# Side-chain choices for a nanobody against an archaeal hydrolase

The target is L-2-amino-thiazoline-4-carboxylic acid hydrolase from Archaea, possibly a single domain of it. Its site is largely helical and mixes hydrophobic and charged side chains.

Target sequence: MTDLTDGERAEYFRRSYTAVDGLWFMKVEEMRGFEEALEADRRVWSVLPKIQARTLRTMLKADEGIEGLARCISAKHSAEGFDFEAEMDEDGRLLRLIISKCPWHELLVRSGREPLSERVGTTICNAEYAAWAAEFEGGDLKISFSLKSQICKGDQVCTFCFEESEAPRDP

Starting nanobody sequence: EVQLVESGGGLVQPGGSLTLSCAASGFTISSYYMAWYRQAPGKKRELVAFIHRNGSTYYMDSVKGRFTISRDNAKNSVYLQMNSLRAEDTAVYYCAALDLADFEASWGQGTLVTVSS

The two are predicted to dock like this:
Amino acid sequence: MTDLTDGERAEYFRRSYTAVDGLWFMKVEEMRGFEEALEADRRVWSVLPKIQARTLRTMLKADEGIEGLARCISAKHSAEGFDFEAEMDEDGRLLRLIISKCPWHELLVRSGREPLSERVGTTICNAEYAAWAAEFEGGDLKISFSLKSQICKGDQVCTFCFEESEAPRDP
Amino acid sequence: EVQLVESGGGLVQPGGSLTLSCAASGFTISSYYMAWYRQAPGKKRELVAFIHRNGSTYYMDSVKGRFTISRDNAKNSVYLQMNSLRAEDTAVYYCAALDLADFEASWGQGTLVTVSS
Repeated sequence: MTDLTDGERAEYFRRSYTAVDGLWFMKVEEMRGFEEALEADRRVWSVLPKIQARTLRTMLKADEGIEGLARCISAKHSAEGFDFEAEMDEDGRLLRLIISKCPWHELLVRSGREPLSERVGTTICNAEYAAWAAEFEGGDLKISFSLKSQICKGDQVCTFCFEESEAPRDP
Repeated sequence: EVQLVESGGGLVQPGGSLTLSCAASGFTISSYYMAWYRQAPGKKRELVAFIHRNGSTYYMDSVKGRFTISRDNAKNSVYLQMNSLRAEDTAVYYCAALDLADFEASWGQGTLVTVSS
């Protein structure tokens, strides 16, 4: 009997996590077609980030706002095997996440499904990162999300920007 | 060892038809997701069509209604019927098989289709 090390356990779960999501997509696609599989996956990724963010906020004792978002989303990307850098402006109101290695894109390449990557990536990343931003809003604090570049579209890196602002004023 | 061999490519006039074949060896296609891709000179490889084990299919918009992917598990083969061919369909066509146990695709060497007057 051999116990796994913490590192081996982390790798086991990371690989299982990716495989379960990919298998669900492919099985729904087999049963219902690509468009329905993509919509189901979009719905999953509209909710899962809320669970992940709330979990990490508790683990890291992170507050609302860009600083809390930066800490939690960095931990999520590190745990999931991304290569990335996180940059904040001097005012602490803009977070730029620069991803140079995306495990999801690599899976699409390895499986021969890279030509679907723009559709899948655009659909999923918009849902996912909007949900991440929303989990760190509060009071009058709003966080907008924008995609500046994506590996899935053929860019060298993904660049995701989160910007802190005040809620719109009443007319 | 997984091998995929495409055949049936050639020169055809606009409006014509071709049937591409992909013969698999080293494995049985019945449990595999199968696909056709194409790559025109100077362009990225693009998906043309795929077919799941149960016969469920997908087509890119530019070929929908003109191309039909099919599988014959008894002959361990996949086909692409191409009708109403256009010059923009000129490409090297590749067959691919996806093994879901490791999410790894296997590729054939390709067959050239040229559509010109």

The site spans two target stretches, A19 to F34 and L107 to L116. The nanobody meets them with its binding loops (CDR1, CDR2 and CDR3) and part of its framework. Numbering is sequential along each chain. All structures and binding effects here are computed, and however reasonable they look, none has been measured.

## Variant 1

Q: What does R53N+S56T, in CDR2, do to the starting design?

A: Predicted binding is stronger, and both substitutions carry forward. N53 gives up a salt bridge to target E30 but removes a positive charge near target K27. Where S56 only grazed the target, T56 rests against E30 and hydrogen-bonds to its backbone. Either change could account for the gain.

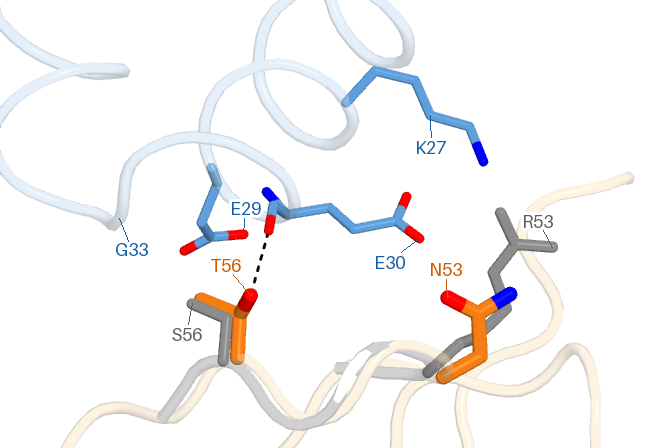
R53N+S56T near target K27 and E30, with old side chains gray, new ones orange and target residues blue. Throughout, dashed lines are the polar contacts of just the one model drawn; the description keeps to bonds found in a majority of the models.

## Variant 2

Q: How does Y33T+L98P compare with the best design so far?

A: The predicted effect is strongly negative. In CDR1, Y33 contacted target M26 and R113, while L98 in CDR3 lay against target M26 and S111. The variant cannot be placed reliably, so its contacts are unknown, though proline may distort CDR3.

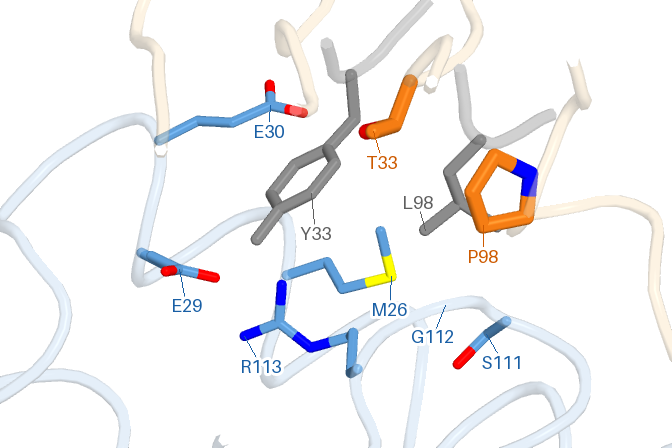
Y33T+L98P with target M26, S111 and R113.

## Variant 3

Q: What follows from Y33I+N53Q?

A: The pair is expected to help and joins the best design so far. I33 merely brushes target M26, losing the tyrosine's packing and its hydrogen bond to target R113. Q53 lightly touches target K27 as well as E30. These sparse contacts do not explain the improvement.

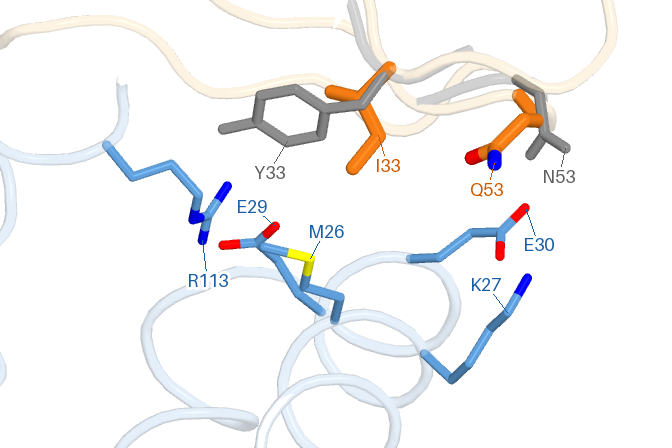
Y33I+N53Q with target M26, K27, E30 and R113.

## Variant 4

Q: How does the nanobody fare with N54Y+F103Y?

A: Predicted binding is much weaker. In CDR2, Y54 stays against target E30 but loses the asparagine's hydrogen bond to that backbone. In CDR3, Y103 gains a hydrogen bond to the backbone of target A19 while losing contact with G22 and L23. A hydroxyl may suit this largely nonpolar patch poorly, though either substitution could be responsible.

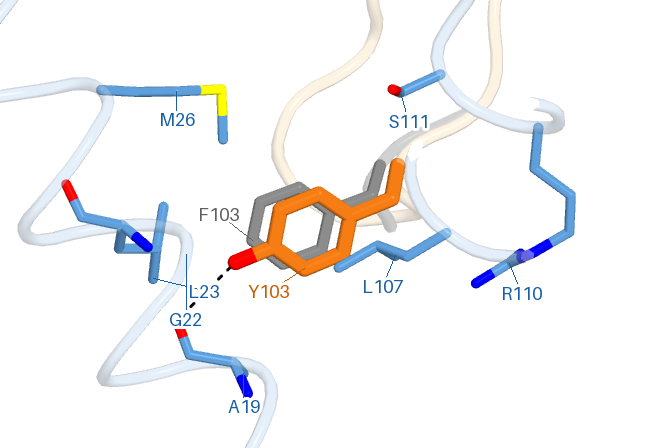
F103Y among target A19, G22, L23 and L107.

## Variant 5

Q: What happens when CDR3 takes L98Y+L100H?

A: This is expected to hurt greatly. Y98 keeps target S111 but loses M26, and H100 keeps target M26 but loses L23. Elsewhere, binder F103 gains packing against target S111, but binder E104 loses its salt bridge to target R110, and binder A105 and W107 lose packing. The rings may shift a loop that accommodates leucines better.

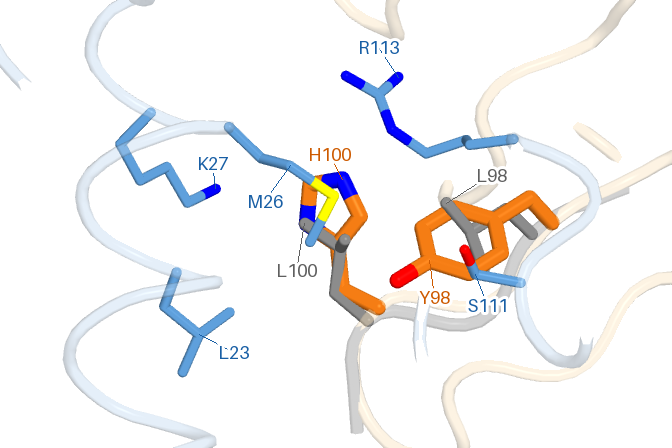
L98Y+L100H beside target L23, M26 and S111.

## Variant 6

Q: What is the effect of N54F+F103Y?

A: The predicted effect is negative. F54 cannot make the asparagine's hydrogen bond to target E30. Y103 now hydrogen-bonds to the backbone of target G22 and L23 and leaves A19. The setback is smaller than in variant 4, which differs only at position 54, so phenylalanine appears better tolerated there than tyrosine in this background.

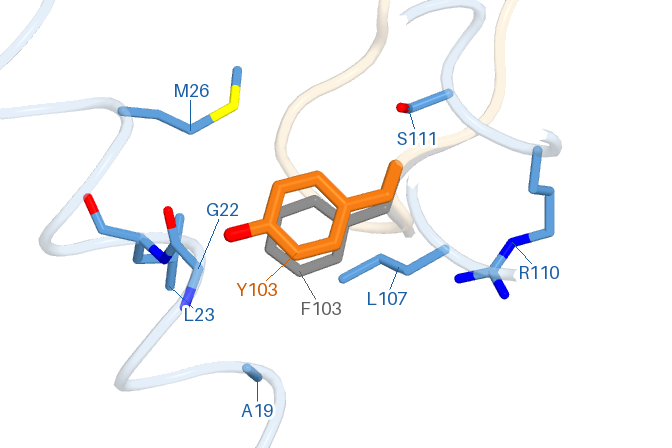
F103Y with target G22, L23, M26 and L107.

## Variant 7

Q: Does I33V+F103E change predicted binding?

A: Yes, it becomes far weaker. V33 grazes target M26 just as isoleucine did. E103 forms a salt bridge with target R15 but abandons the phenylalanine's patch of A19, G22, L23, M26 and L107. The bridge from binder E104 to target R110 also disappears. Replacing a well-packed ring with a charge is the likelier cause, although it is not tested alone.

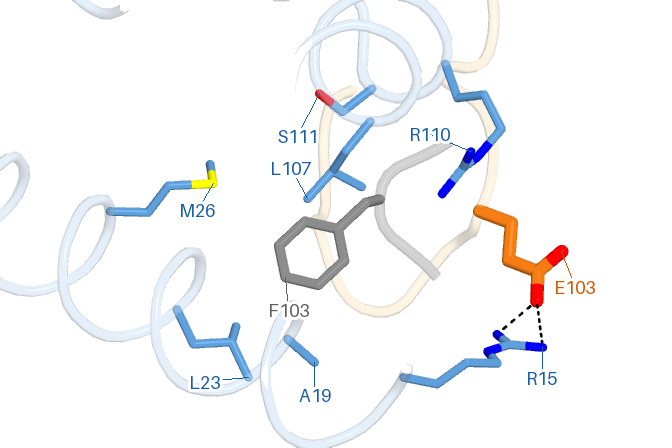
F103E with target R15, A19, L107 and R110.

## Variant 8

Q: How does CDR2 respond to Q53G+T56M?

A: The predicted effect is positive, making this the best design so far. G53 has no lasting target contact, but glutamine had little to lose. M56 trades the threonine's hydrogen bond for packing along target E30, R32 and G33. Methionine's reach may cover this helix end better, and glycine may let the loop relax.

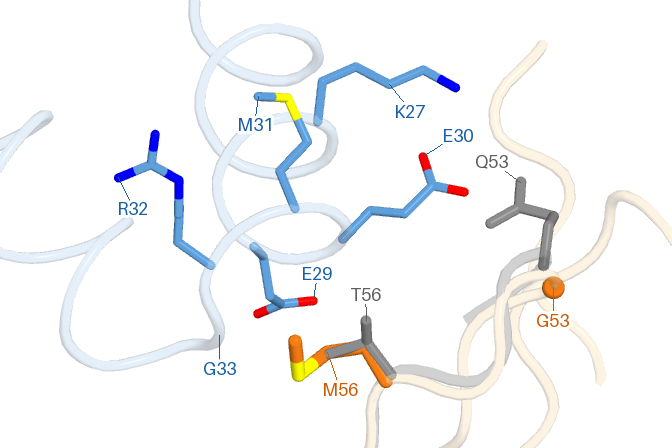
Q53G+T56M near target E30, R32 and G33.

## Variant 9

Q: What comes of F50K+E104W?

A: Much weaker binding is predicted. Binder F50 lay against target E29, and binder E104 paired with target R110. No dependable bound arrangement emerges. Tryptophan cannot replace that salt bridge, and lysine lacks the ring's flat surface, so both may contribute.

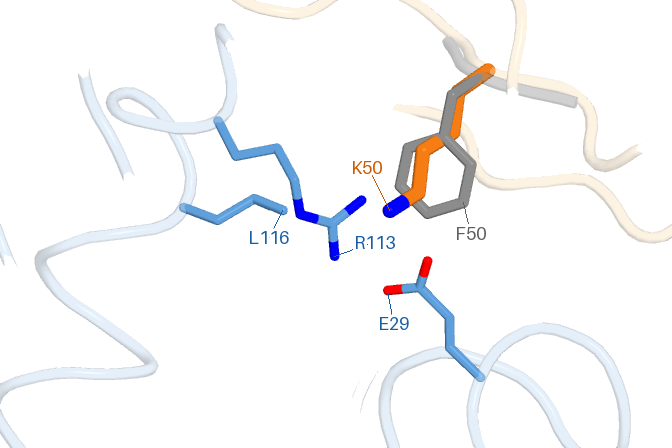
F50K, laid onto the earlier design's pose, with target E29, R113 and L116.

## Variant 10

Q: Where does M56N+A105P stand against the best design so far?

A: It is expected to hurt substantially. N56 hydrogen-bonds to the backbone of target E30 but lacks methionine's packing. P105 still touches target S111, yet its backbone hydrogen bond to R110 is gone, consistent with proline having no amide hydrogen. Neighboring binder E104 also loses its hold on target R110.

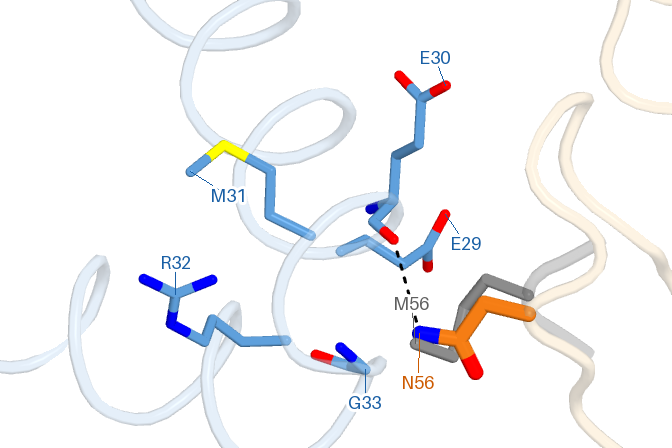
M56N beside target E30, R32 and G33.

## Variant 11

Q: What does H52M+F103T do?

A: It has a large negative predicted effect. Binder H52 hydrogen-bonded to target E29, and binder F103 nestled among target A19, G22, L23 and L107. The new binding geometry is uncertain. Methionine is probably a poor substitute for that polar contact, and threonine too small for the patch.

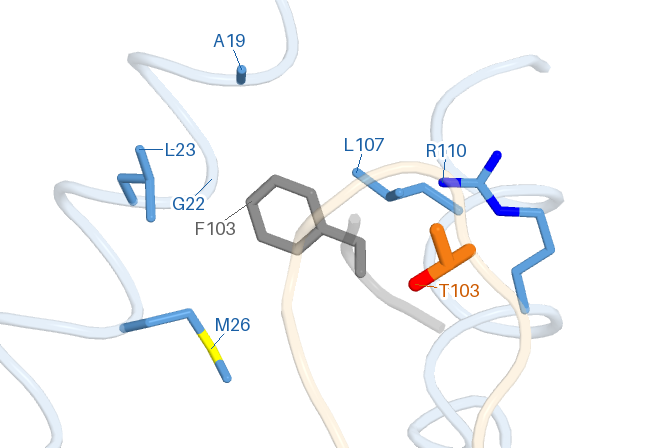
F103T, laid onto the earlier design's pose, with target A19, G22, L23 and L107.

## Variant 12

Q: How does F50A+A105Q turn out?

A: Predicted binding is far weaker, and the nanobody sits differently. A50 touches target G112 instead of E29, while Q105 retains neither of alanine's contacts with target R110 and S111. One or both original residues may help orient the binder.

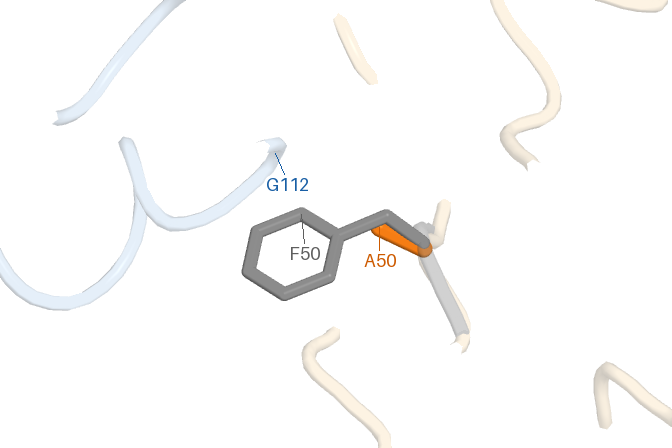
F50A near target G112, with the old binder laid onto the new pose.

## Variant 13

Q: What should be expected from Y58K+L98F?

A: The pair is expected to hurt considerably. In the best design so far, Y58 lies against target F34 and L116, and L98 against target S111. The variant has no trustworthy placement. Lysine may suit those hydrophobic partners poorly, and phenylalanine may crowd CDR3.

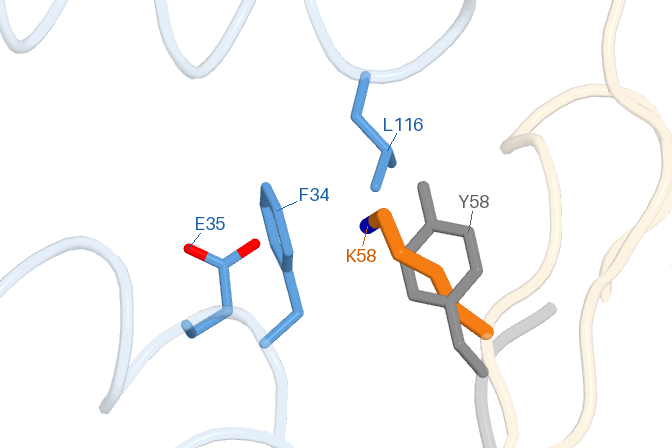
Y58K with target F34, E35 and L116.

## Variant 14

Q: What happens when I33Y+M56S restores two starting residues?

A: The predicted effect is sharply negative. Y33 regains its packing on target M26 and R113 and its hydrogen bond to R113, while S56 only skims target E29 and E30. Losing methionine's packing is a plausible cause, but the tyrosine may also carry a cost that its contacts do not reveal.

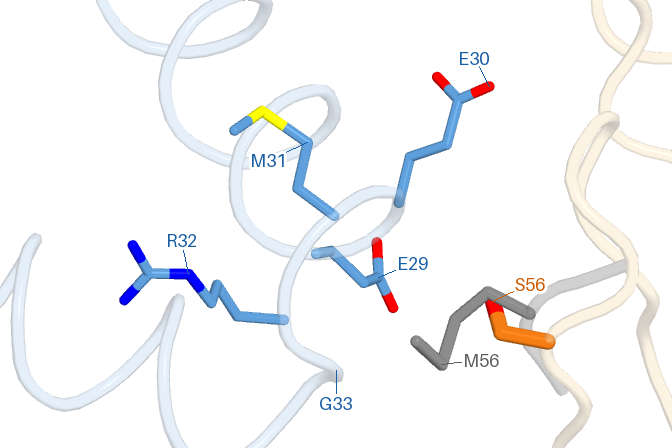
M56S near target E29, E30, R32 and G33.

## Variant 15

Q: What is the result of N54D+A105S?

A: Predicted binding is much weaker. D54 loses the hydrogen bond to target E30 and puts a negative charge beside that glutamate. S105 keeps alanine's contacts and adds a hydrogen bond to the backbone of target R110. Repulsion is a reasonable suspect, though packing also shifts at binder L98, F103 and W107.

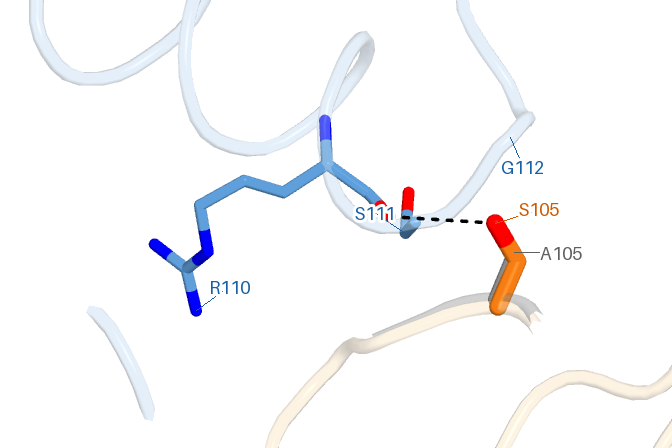
A105S beside target R110, S111 and G112.

## What this target wants

The best design overall is variant 8, which carries Y33I+R53G+S56M relative to the start. Its predicted binding is far stronger than the starting design's, and its interface is modelled with confidence.

Final sequence: EVQLVESGGGLVQPGGSLTLSCAASGFTISSYIMAWYRQAPGKKRELVAFIHGNGMTYYMDSVKGRFTISRDNAKNSVYLQMNSLRAEDTAVYYCAALDLADFEASWGQGTLVTVSS

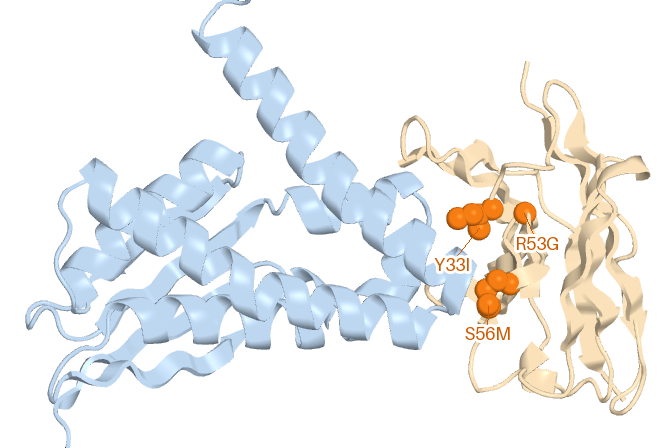
The whole final complex, with the target pale blue, the binder pale orange and side chains that differ from the start as orange spheres.

Because substitutions come in pairs, preferences at single positions are inferences. In CDR3, the predictions favor a nonpolar ring at F103 for the patch around target A19, L23 and L107, with leucines at 98 and 100. They also favor acidic E104 opposite target R110, and a small residue such as A105 whose backbone can hydrogen-bond there.

In CDR2, they favor aromatic F50 against target E29 and Y58 against target F34 and L116. H52 and neutral N54 supply hydrogen bonds to target E29 and E30, and long, flexible M56 reaches target R32 and G33. Binder positions 33 and 53 seem to need little contact, doing well as isoleucine and glycine. Framework Y37, L47 and W107 cover target G112, P115 and L116, but are never varied.

The predictions argue against proline or rings at binder position 98, proline at 105, polar or charged replacements for F103, acidic or aromatic residues at 54, short polar residues in place of M56, and removing the rings at 50 and 58.